# Fitting a minibinder to a ferritin-like helical surface

How can a small protein cover a hydrophobic strip while satisfying the charges around it? The target, a ferritin-like domain-containing protein from the Bacteroidota/Chlorobiota group, presents a helical surface where valine, proline, isoleucine and leucine lie among lysines and glutamates. The binder has 73 residues. All structures and binding effects here come from a prediction model, not from laboratory tests.

Target sequence: MKKSASKAGNGGAKSSEDDHNSKLQKLFTDELKDIYWAEKALVKAIPKMIKKATSEELIQALESHLAETEEHVNRVEEVFAELGLEPRTKKCEAMEGLIAEAESVMKDAEDGVMLDAGIIASAQKVEHYEIASYGTLRTFAQTLGLKGAVELLEQTLTEEKAADEKLTEVAESSINMQAANEE

Starting binder: QPLPFEGLSAAQLRVIRQLYRIFAIFDEGGDGYLSEDDFEALVVLAMRRGNFSPEYARAVQERIQEDFRRAAQ

Backbone model:
């Protein structure tokens, strides 16, 4: 009566400990920790891109985005506060890989226009990762009914999309100049 | 001992506070020890954000680094 069925045999190894908050809320908070790590890593990476970049137009775009990225770190902390949680990071393997690729480009590339092209390519991959990440986070927050979090995440998503558009403009301006010199 | 920041405008002091916050992000170990590359990137950032001379920007970051190292003891 006491032991045989209620204890160990009933799925102690399976998902029997699945009694925490909703699974969606756990996924949301895990992804929030992931993007928090990613944003902090970018605050470290962008100044190194600025130091290497040669086009003033590219430098100004990167400087503007650095200022936004600092605010994004703060805004992720505000999202944690909306949840009543302490801010924590979880290593973002995707962003770590993107930054490592950017560093490789900056280390191996020749200076000047080719280096700037590599920096733009790397920065746009970063922006698209962030657009996908914040889009997902915003949708999770909507489903969870977290109105304050939705507003904060939407603001960052809009800013990331604008940063991506700016990098495209810089790249196309450079490509147009090179095309004009061909022939 | 007093910081060499006492002659700064309110706007410049706001920049200094921002630089402390960024240093904390760079200082993953929390002990005030950064690689040379990381420290030099912070000096460049101070120059651009504060419109500081190279010499002053370095002095600013050296003081910030000292404060973090002291706080870690």
């Amino acid at each position: 009566m006491k032991k045989s069925a209620s204890k160990a045999g009933n799925g102690g190894a399976k998902s029997s400990e699945d009694d925490h908050n909703s699974k969606l809320q756990k996924l949301f908070t895990d992804e929030l920790k992931d993007i928090y790590w990613a944003e902090k890593a970018l605050v470290k990476a962008i100044p190194k891109m600025i130091k290497k970049a040669t086009s003033e137009e590219l430098i100004q775009a990167l400087e503007s985005h650095l200022a936004e990225t600092e605010e994004h770190v703060n805004r992720v902390e505000e999202v944690f506060a909306e949840l009543g949680l302490e801010p924590r990071t979880k290593k973002c393997e995707a962003m770590e890989g993107l930054i490592a690729e950017a560093e490789s480009v900056m280390k191996d590339a020749e200076d000047g226009v080719m280096l700037d092209a590599g920096i733009i390519a790397s920065a746009q991959k970063v922006e698209h990762y962030e657009i996908a990440s914040y889009g997902t986070l915003r949708t999770f927050a909507q489903t969870l009914g977290l109105k304050g979090a939705v507003e904060l995440l939407e603001q960052t998503l809009t800013e990331e999309k604008a940063a991506d558009e700016k990098l495209t403009e810089v790249a196309e301006s450079s490509i147009n100049m090179q095309a004009a010199n061909e022939e | 001992q007093p910081l060499p920041f006492e002659g700064l405008s309110a706007a410049q002091l706001r920049v200094i506070r921002q630089l402390y916050r960024i240093f904390a992000i760079f200082d993953e170990g929390g002990d005030g020890y950064l690689s040379e590359d990381d420290f030099e990137a912070l000096v460049v950032l101070a120059m651009r954000r504060g419109n500081f001379s190279p010499e002053y920007a370095r002095a600013v970051q050296e003081r910030i680094q000292e404060d973090f190292r002291r706080a870690a003891q």

Each design is made from, and compared with, the best design so far. Target residues are labelled as such; all others are the binder's.

## Around target Val43 and Glu70

Ile22 in helix 1 rests against target Glu70, while Glu40 in helix 2 grazes target Lys51. True or false: Ile22Met with Glu40Gly would boost predicted affinity?

Result: False; predicted affinity goes down. Met22 also reaches target Val43 and Leu66, and Gly40 makes no lasting contact. The binder shifts, gaining hydrogen bonds through Gln18 but losing the salt bridges of Glu28 and Arg49. Either swap could be responsible.

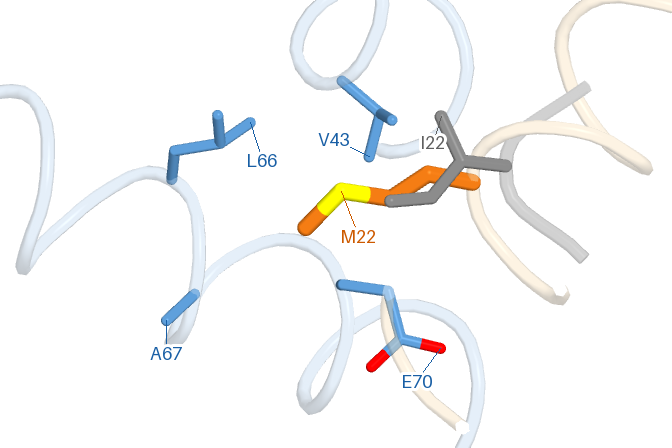
Ile22Met near target Val43, Leu66 and Glu70, with the old side chain gray, the new one orange and target residues blue. Each close-up shows one of several predicted models, with close polar atoms joined by dashes; the text goes by what most predictions agree on, which may be fewer bonds.

Arg49 in helix 2 forms a salt bridge with target Glu70. What is the verdict on Arg49Asn: tighter, looser or the same?

Result: Looser, in the model. Short, neutral Asn49 only brushes target Glu63. Gln18 gains a hydrogen bond to target Glu70, apparently a poor substitute for arginine.

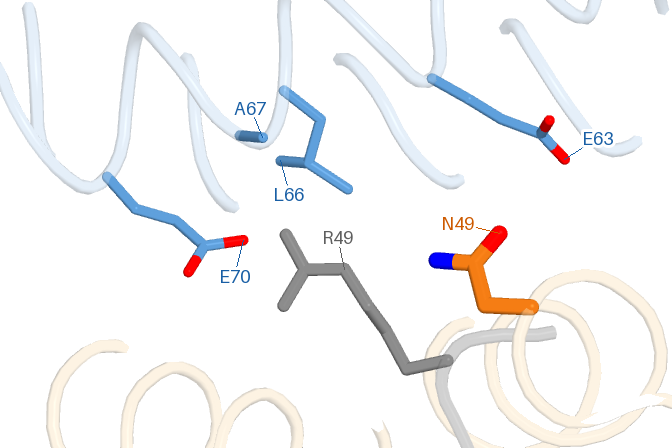
Arg49Asn near target Glu63 and Glu70.

Ile25 in helix 1 lies against target Lys40 and Val43. Is predicted binding preserved, improved or reduced following Ile25Asn?

Result: Reduced. Asn25 touches the same residues, but a polar amide probably suits valine and lysine's hydrocarbon stem less well. Glu28 also loses its salt bridge to target Lys44.

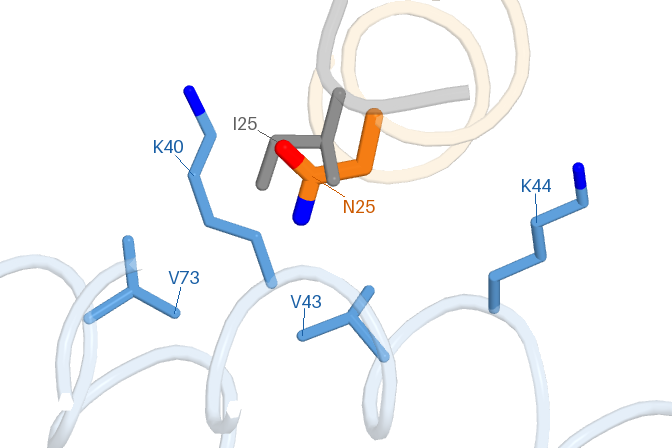
Ile25Asn near target Lys40 and Val43.

Arg21 in helix 1 just reaches target Asn74. How does Arg21Ile fare against the best design so far?

Result: It is predicted to fare far worse, with no reliable placement on the target. So faint a contact does not explain the drop, though losing a positive charge near target glutamates may contribute.

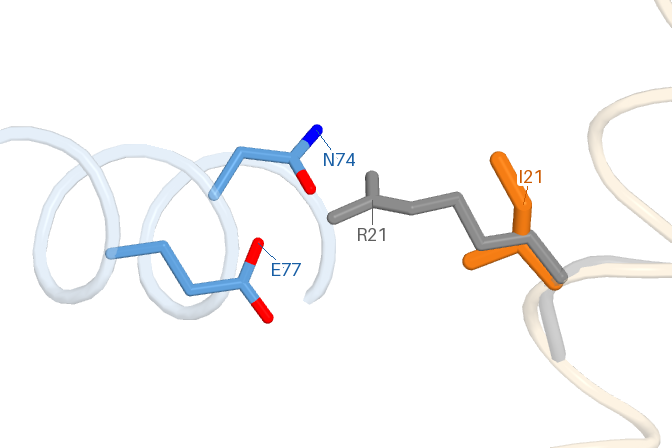
Arg21Ile near target Asn74 and Glu77.

Glu28 in the loop pairs with target Lys44, and Leu45 in helix 2 touches target Leu66. Claim: Glu28Ala with Leu45Phe makes a better binder. Agree or disagree?

Result: Disagree; predicted binding is much worse, and the model cannot settle on an arrangement. The missing charge or a crowding ring could be the cause.

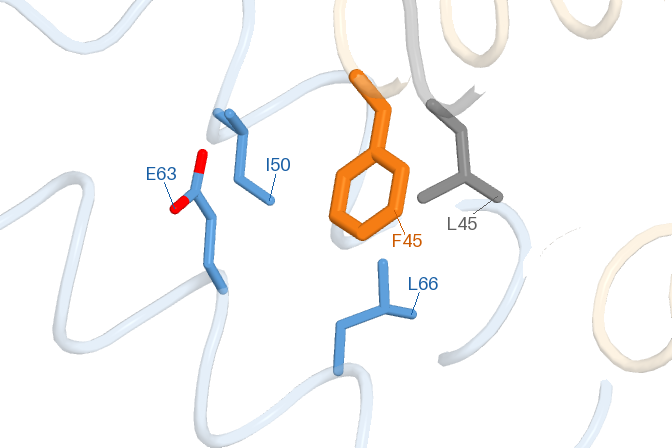
Leu45Phe near target Ile50, Glu63 and Leu66.

Arg21 skims target Asn74, and Ile22 meets target Glu70. Could Arg21Ile with Ile22Tyr weaken the interaction?

Result: Yes, the model expects it to. Ile21 has no stable partner, and Ile25 leaves target Lys40. Tyr22 covers target Val43, Leu66 and Glu70, hydrogen bonding to the last. The drop is smaller than with Arg21Ile alone, so tyrosine may partly compensate.

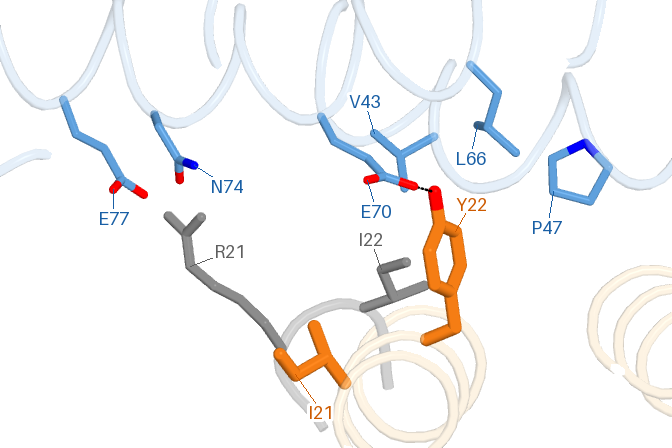
Ile22Tyr and Arg21Ile near target Val43, Leu66, Glu70 and Asn74.

## Helix 2 and the hydrophobic strip

Asp38 in helix 2 makes salt bridges to target Lys44 and Lys48. True or false: Asp38Thr would raise predicted affinity?

Result: False; predicted affinity falls. Thr38 scarcely reaches target Lys48, the binder shifts, and Glu28 parts from target Lys44. These lysines seem to need a negative partner here.

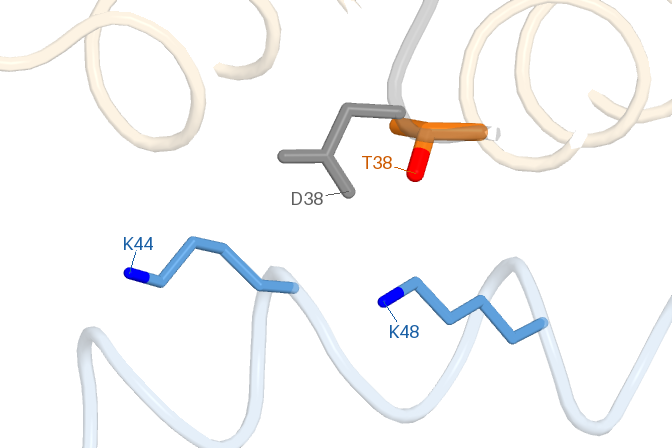
Asp38Thr near target Lys44 and Lys48.

Arg48 in helix 2 lies along target Ile59 and Glu63, forming a salt bridge with the glutamate. Is Arg48Gln tighter, looser or the same?

Result: Looser, by prediction. Gln48 still leans on target Glu63, but loses the salt bridge and the contact with target Ile59. Both charge and reach probably matter.

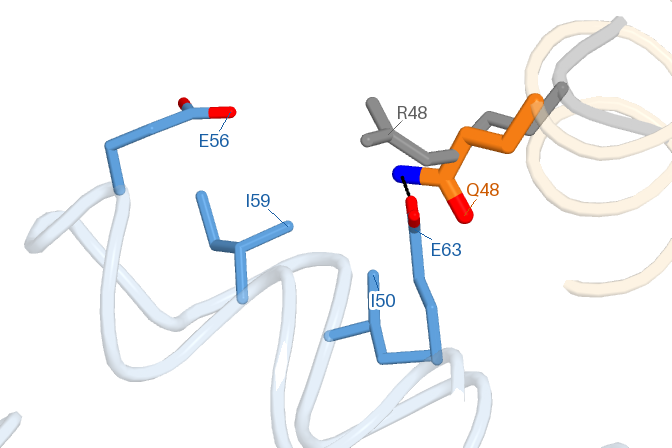
Arg48Gln near target Ile59 and Glu63.

Ala11 in helix 1 has no regular target contact, while Leu45 touches target Leu66. Is predicted binding preserved, improved or reduced following Ala11Glu with Leu45Ile?

Result: Improved, and both swaps are carried forward. Glu11 stays clear of the target, while Ile45 contacts target Pro47, Ile50 and Leu66. Branching nearer the backbone may fit this hydrophobic patch better, although neither swap is tested alone.

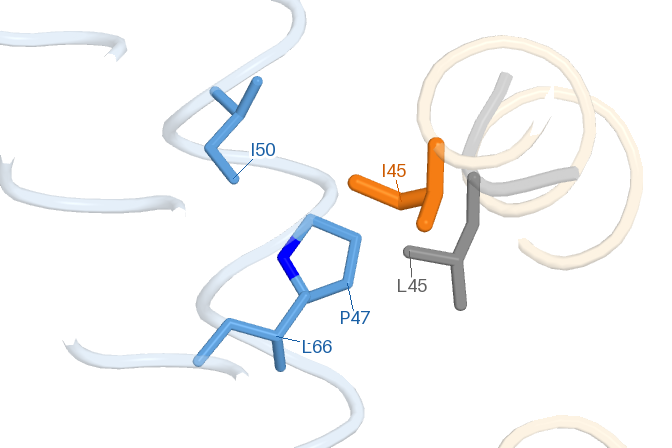
Leu45Ile near target Pro47, Ile50 and Leu66.

Phe26 in helix 1 now covers target Val43, Lys44 and Pro47, and Asp37 in helix 2 pairs with target Lys48. How does Phe26Leu with Asp37Leu fare?

Result: Far worse, the model predicts. Leu26 keeps only target Lys44, and Leu37 has no lasting contact. As the binder shifts, Arg21 pairs with target Glu70, but Asp38 loses target Lys48 and Ile45 loses target Pro47. Lost packing and lost charge may both contribute.

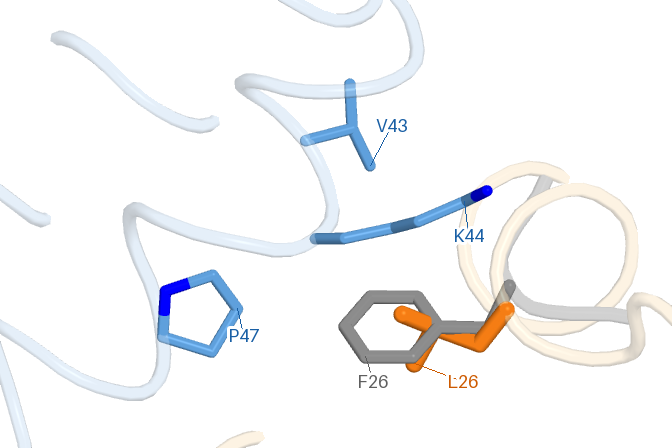
Phe26Leu near target Val43, Lys44 and Pro47.

In the best design so far, Arg48 bridges target Glu56 and Glu63 and rests on target Ile59. Claim: Arg48Gln improves this version. Agree or disagree?

Result: Disagree; its predicted binding is worse. Gln48 retains only packing against target Glu63. Gln18 gains hydrogen bonds, but salt bridges from Asp38 to target Lys48 and from Arg49 to target Glu70 disappear. Arginine may help hold the whole helix in place.

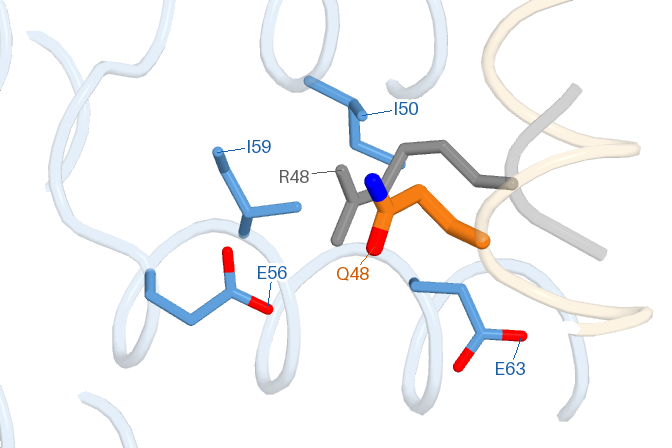
Arg48Gln near target Glu56, Ile59 and Glu63.

Ile25 still sits against target Lys40 and Val43. Could Ile25Asp weaken the interaction?

Result: Yes, severely in the prediction, which finds no dependable binding position. Despite the nearby lysine, stripping water from a carboxylate to press it against valine is probably too costly.

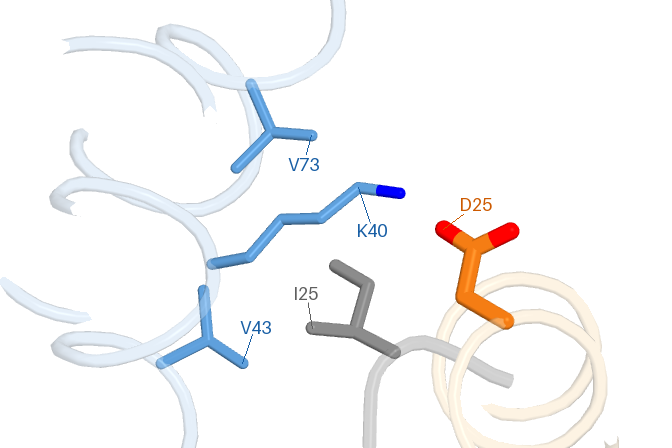
Ile25Asp near target Lys40, Val43 and Val73.

Arg49 pairs with target Glu70. True or false: Arg49Lys would boost predicted affinity?

Result: False; predicted affinity drops sharply. Lys49 keeps the salt bridge, so the contacts do not explain the loss. Arginine's broad guanidinium group may offer something beyond charge.

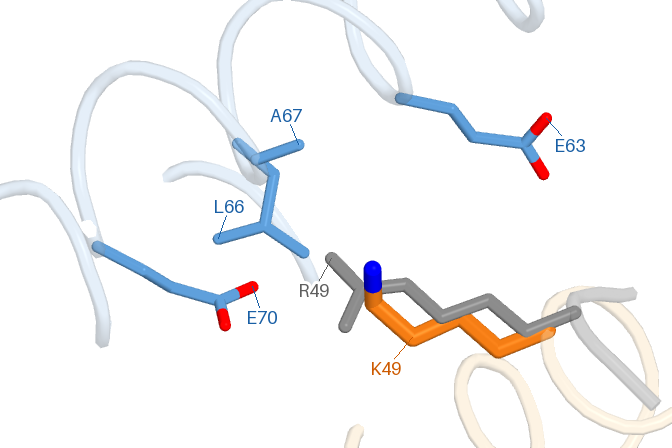
Arg49Lys near target Glu63 and Glu70.

## The binder's outer surface

Met47 in helix 2 makes no consistent contact with the target. What is the verdict on Met47Gln: tighter, looser or the same?

Result: Tighter, in the model, and the swap is kept. Gln47 has no steady partner either, so contacts cannot explain the gain. A polar side chain may suit an exposed position better.

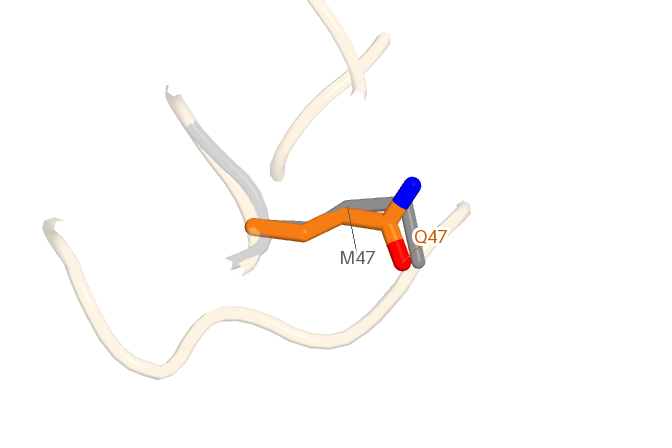
Met47Gln, with no target residue close enough to draw.

Gln12 in helix 1 also stays off the target. Is predicted binding preserved, improved or reduced following Gln12Glu?

Result: Preserved, approximately, and the swap is not kept. Glu12 remains away from the interface, where its charge presumably matters little.

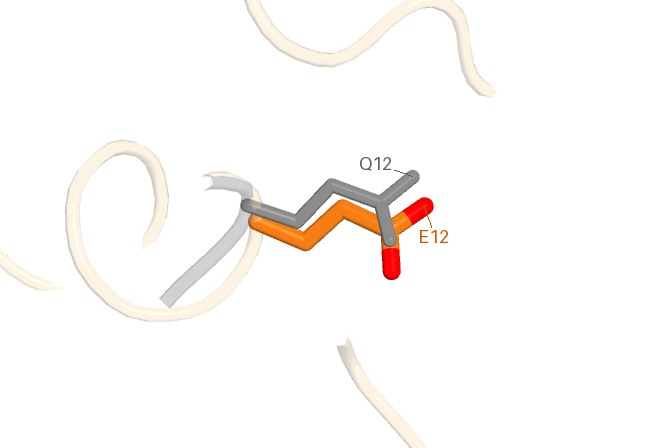
Gln12Glu, with no target residue close enough to draw.

## Where both helices meet the target

Phe26 spans target Val43, Lys44 and Pro47. How does Phe26Ile fare against the best design so far?

Result: It fares better in the prediction and is carried forward. Ile26 keeps target Val43 and Lys44, while target Glu70 gains a hydrogen bond from Gln18 and a salt bridge from Arg21. Glu28 loses its salt bridge, and Ile45 leaves target Ile50 and Leu66. The compact side chain may let helix 1 settle more favorably. Leucine was tried only alongside Asp37Leu, so the comparison with it remains open.

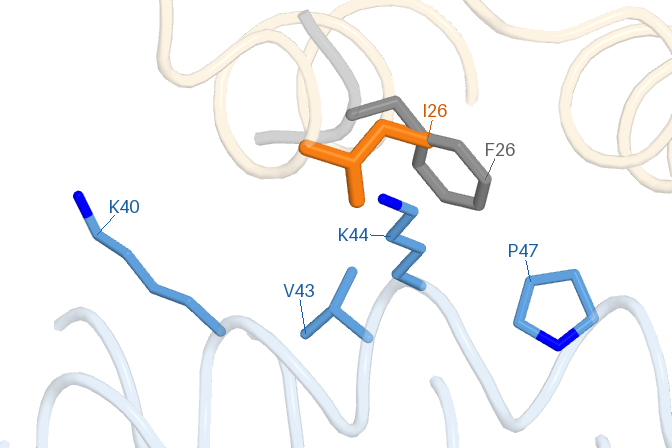
Phe26Ile near target Val43, Lys44 and Pro47.

Ile25 now contacts target Lys40, Val43 and Val73, while Asp37 only grazes target Lys48. Claim: Ile25Ala with Asp37Glu makes a better binder. Agree or disagree?

Result: Disagree; predicted binding is far worse, with no trustworthy arrangement of the pair. Lost hydrophobic bulk would fit the other swaps at position 25, but Asp37Glu cannot be ruled out.

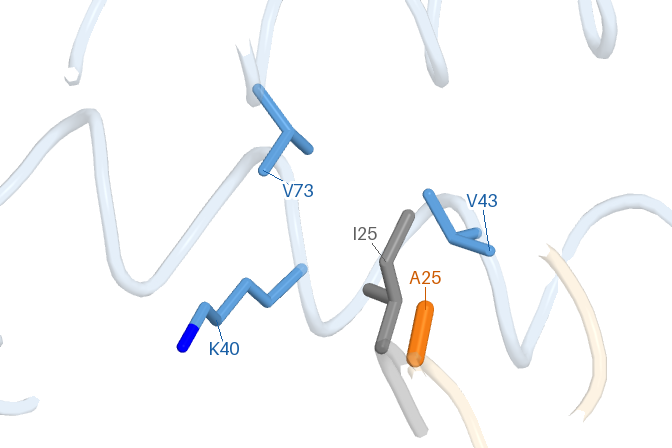
Ile25Ala near target Lys40, Val43 and Val73.

Ala41 in helix 2 nestles against target Pro47 and Lys48, and Arg48 engages target Glu56, Ile59 and Glu63. Could Ala41Arg with Arg48Lys weaken the interaction?

Result: Yes, greatly, according to the model. The binder adopts a different position, and neither new residue holds a target contact. Arg41 may crowd the site and repel target Lys48, or lysine may replace Arg48 poorly.

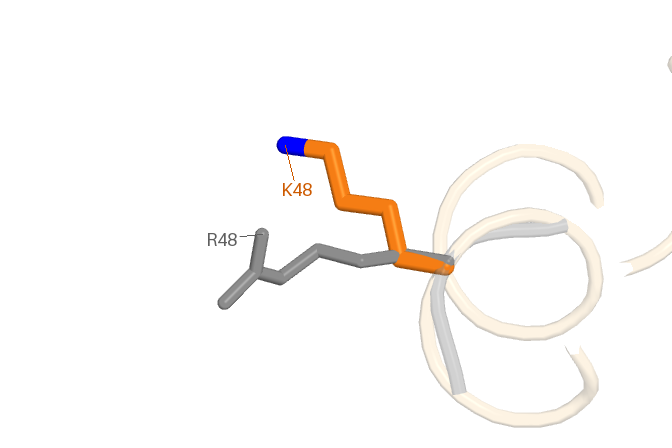
Arg48Lys with the old binder laid onto the new pose, and no target residue close enough to draw.

## What this target wants

The best design overall carries Ala11Glu, Phe26Ile, Leu45Ile and Met47Gln. It is predicted to bind far better than the start, with a confidently modelled interface.

Its sequence: QPLPFEGLSAEQLRVIRQLYRIFAIIDEGGDGYLSEDDFEALVVIAQRRGNFSPEYARAVQERIQEDFRRAAQ

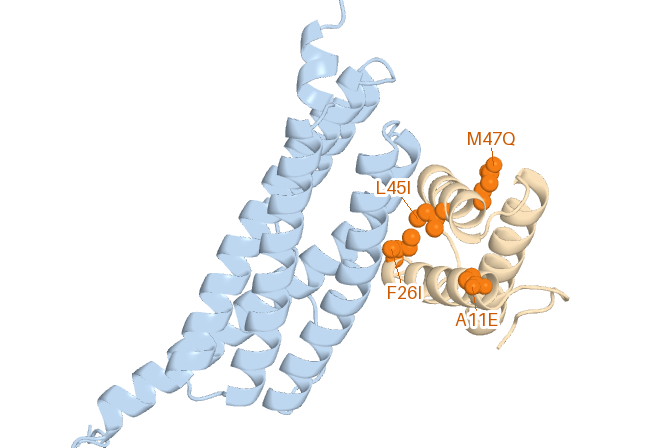
The whole final complex, with the target pale blue, the binder pale orange and side chains that differ from the start as orange spheres.

The predictions favor a compact hydrophobic center. Ile22, Ile25 and Ile26 gather around target Val43, while Ala41, Leu42 and Ile45 meet target Pro47. Position 25 appears to need nonpolar bulk, and isoleucine outperforms phenylalanine at 26.

Around that center, they favor complementary charges: Asp38 for target Lys44 and Lys48, Arg48 for target Glu56 and Glu63, and Arg21, alongside Gln18, for target Glu70. Arginine is also preferred at 49, although it ends up packing against target Glu63 without its original salt bridge. Away from the interface, glutamine is preferred to methionine at 47.

The predictions argue against polar side chains at 25, against removing the charge at 21, 38, 48 or 49, and against assuming that lysine can replace arginine. Large residues at 41 and 45 also deserve caution, though both were tried only with another swap.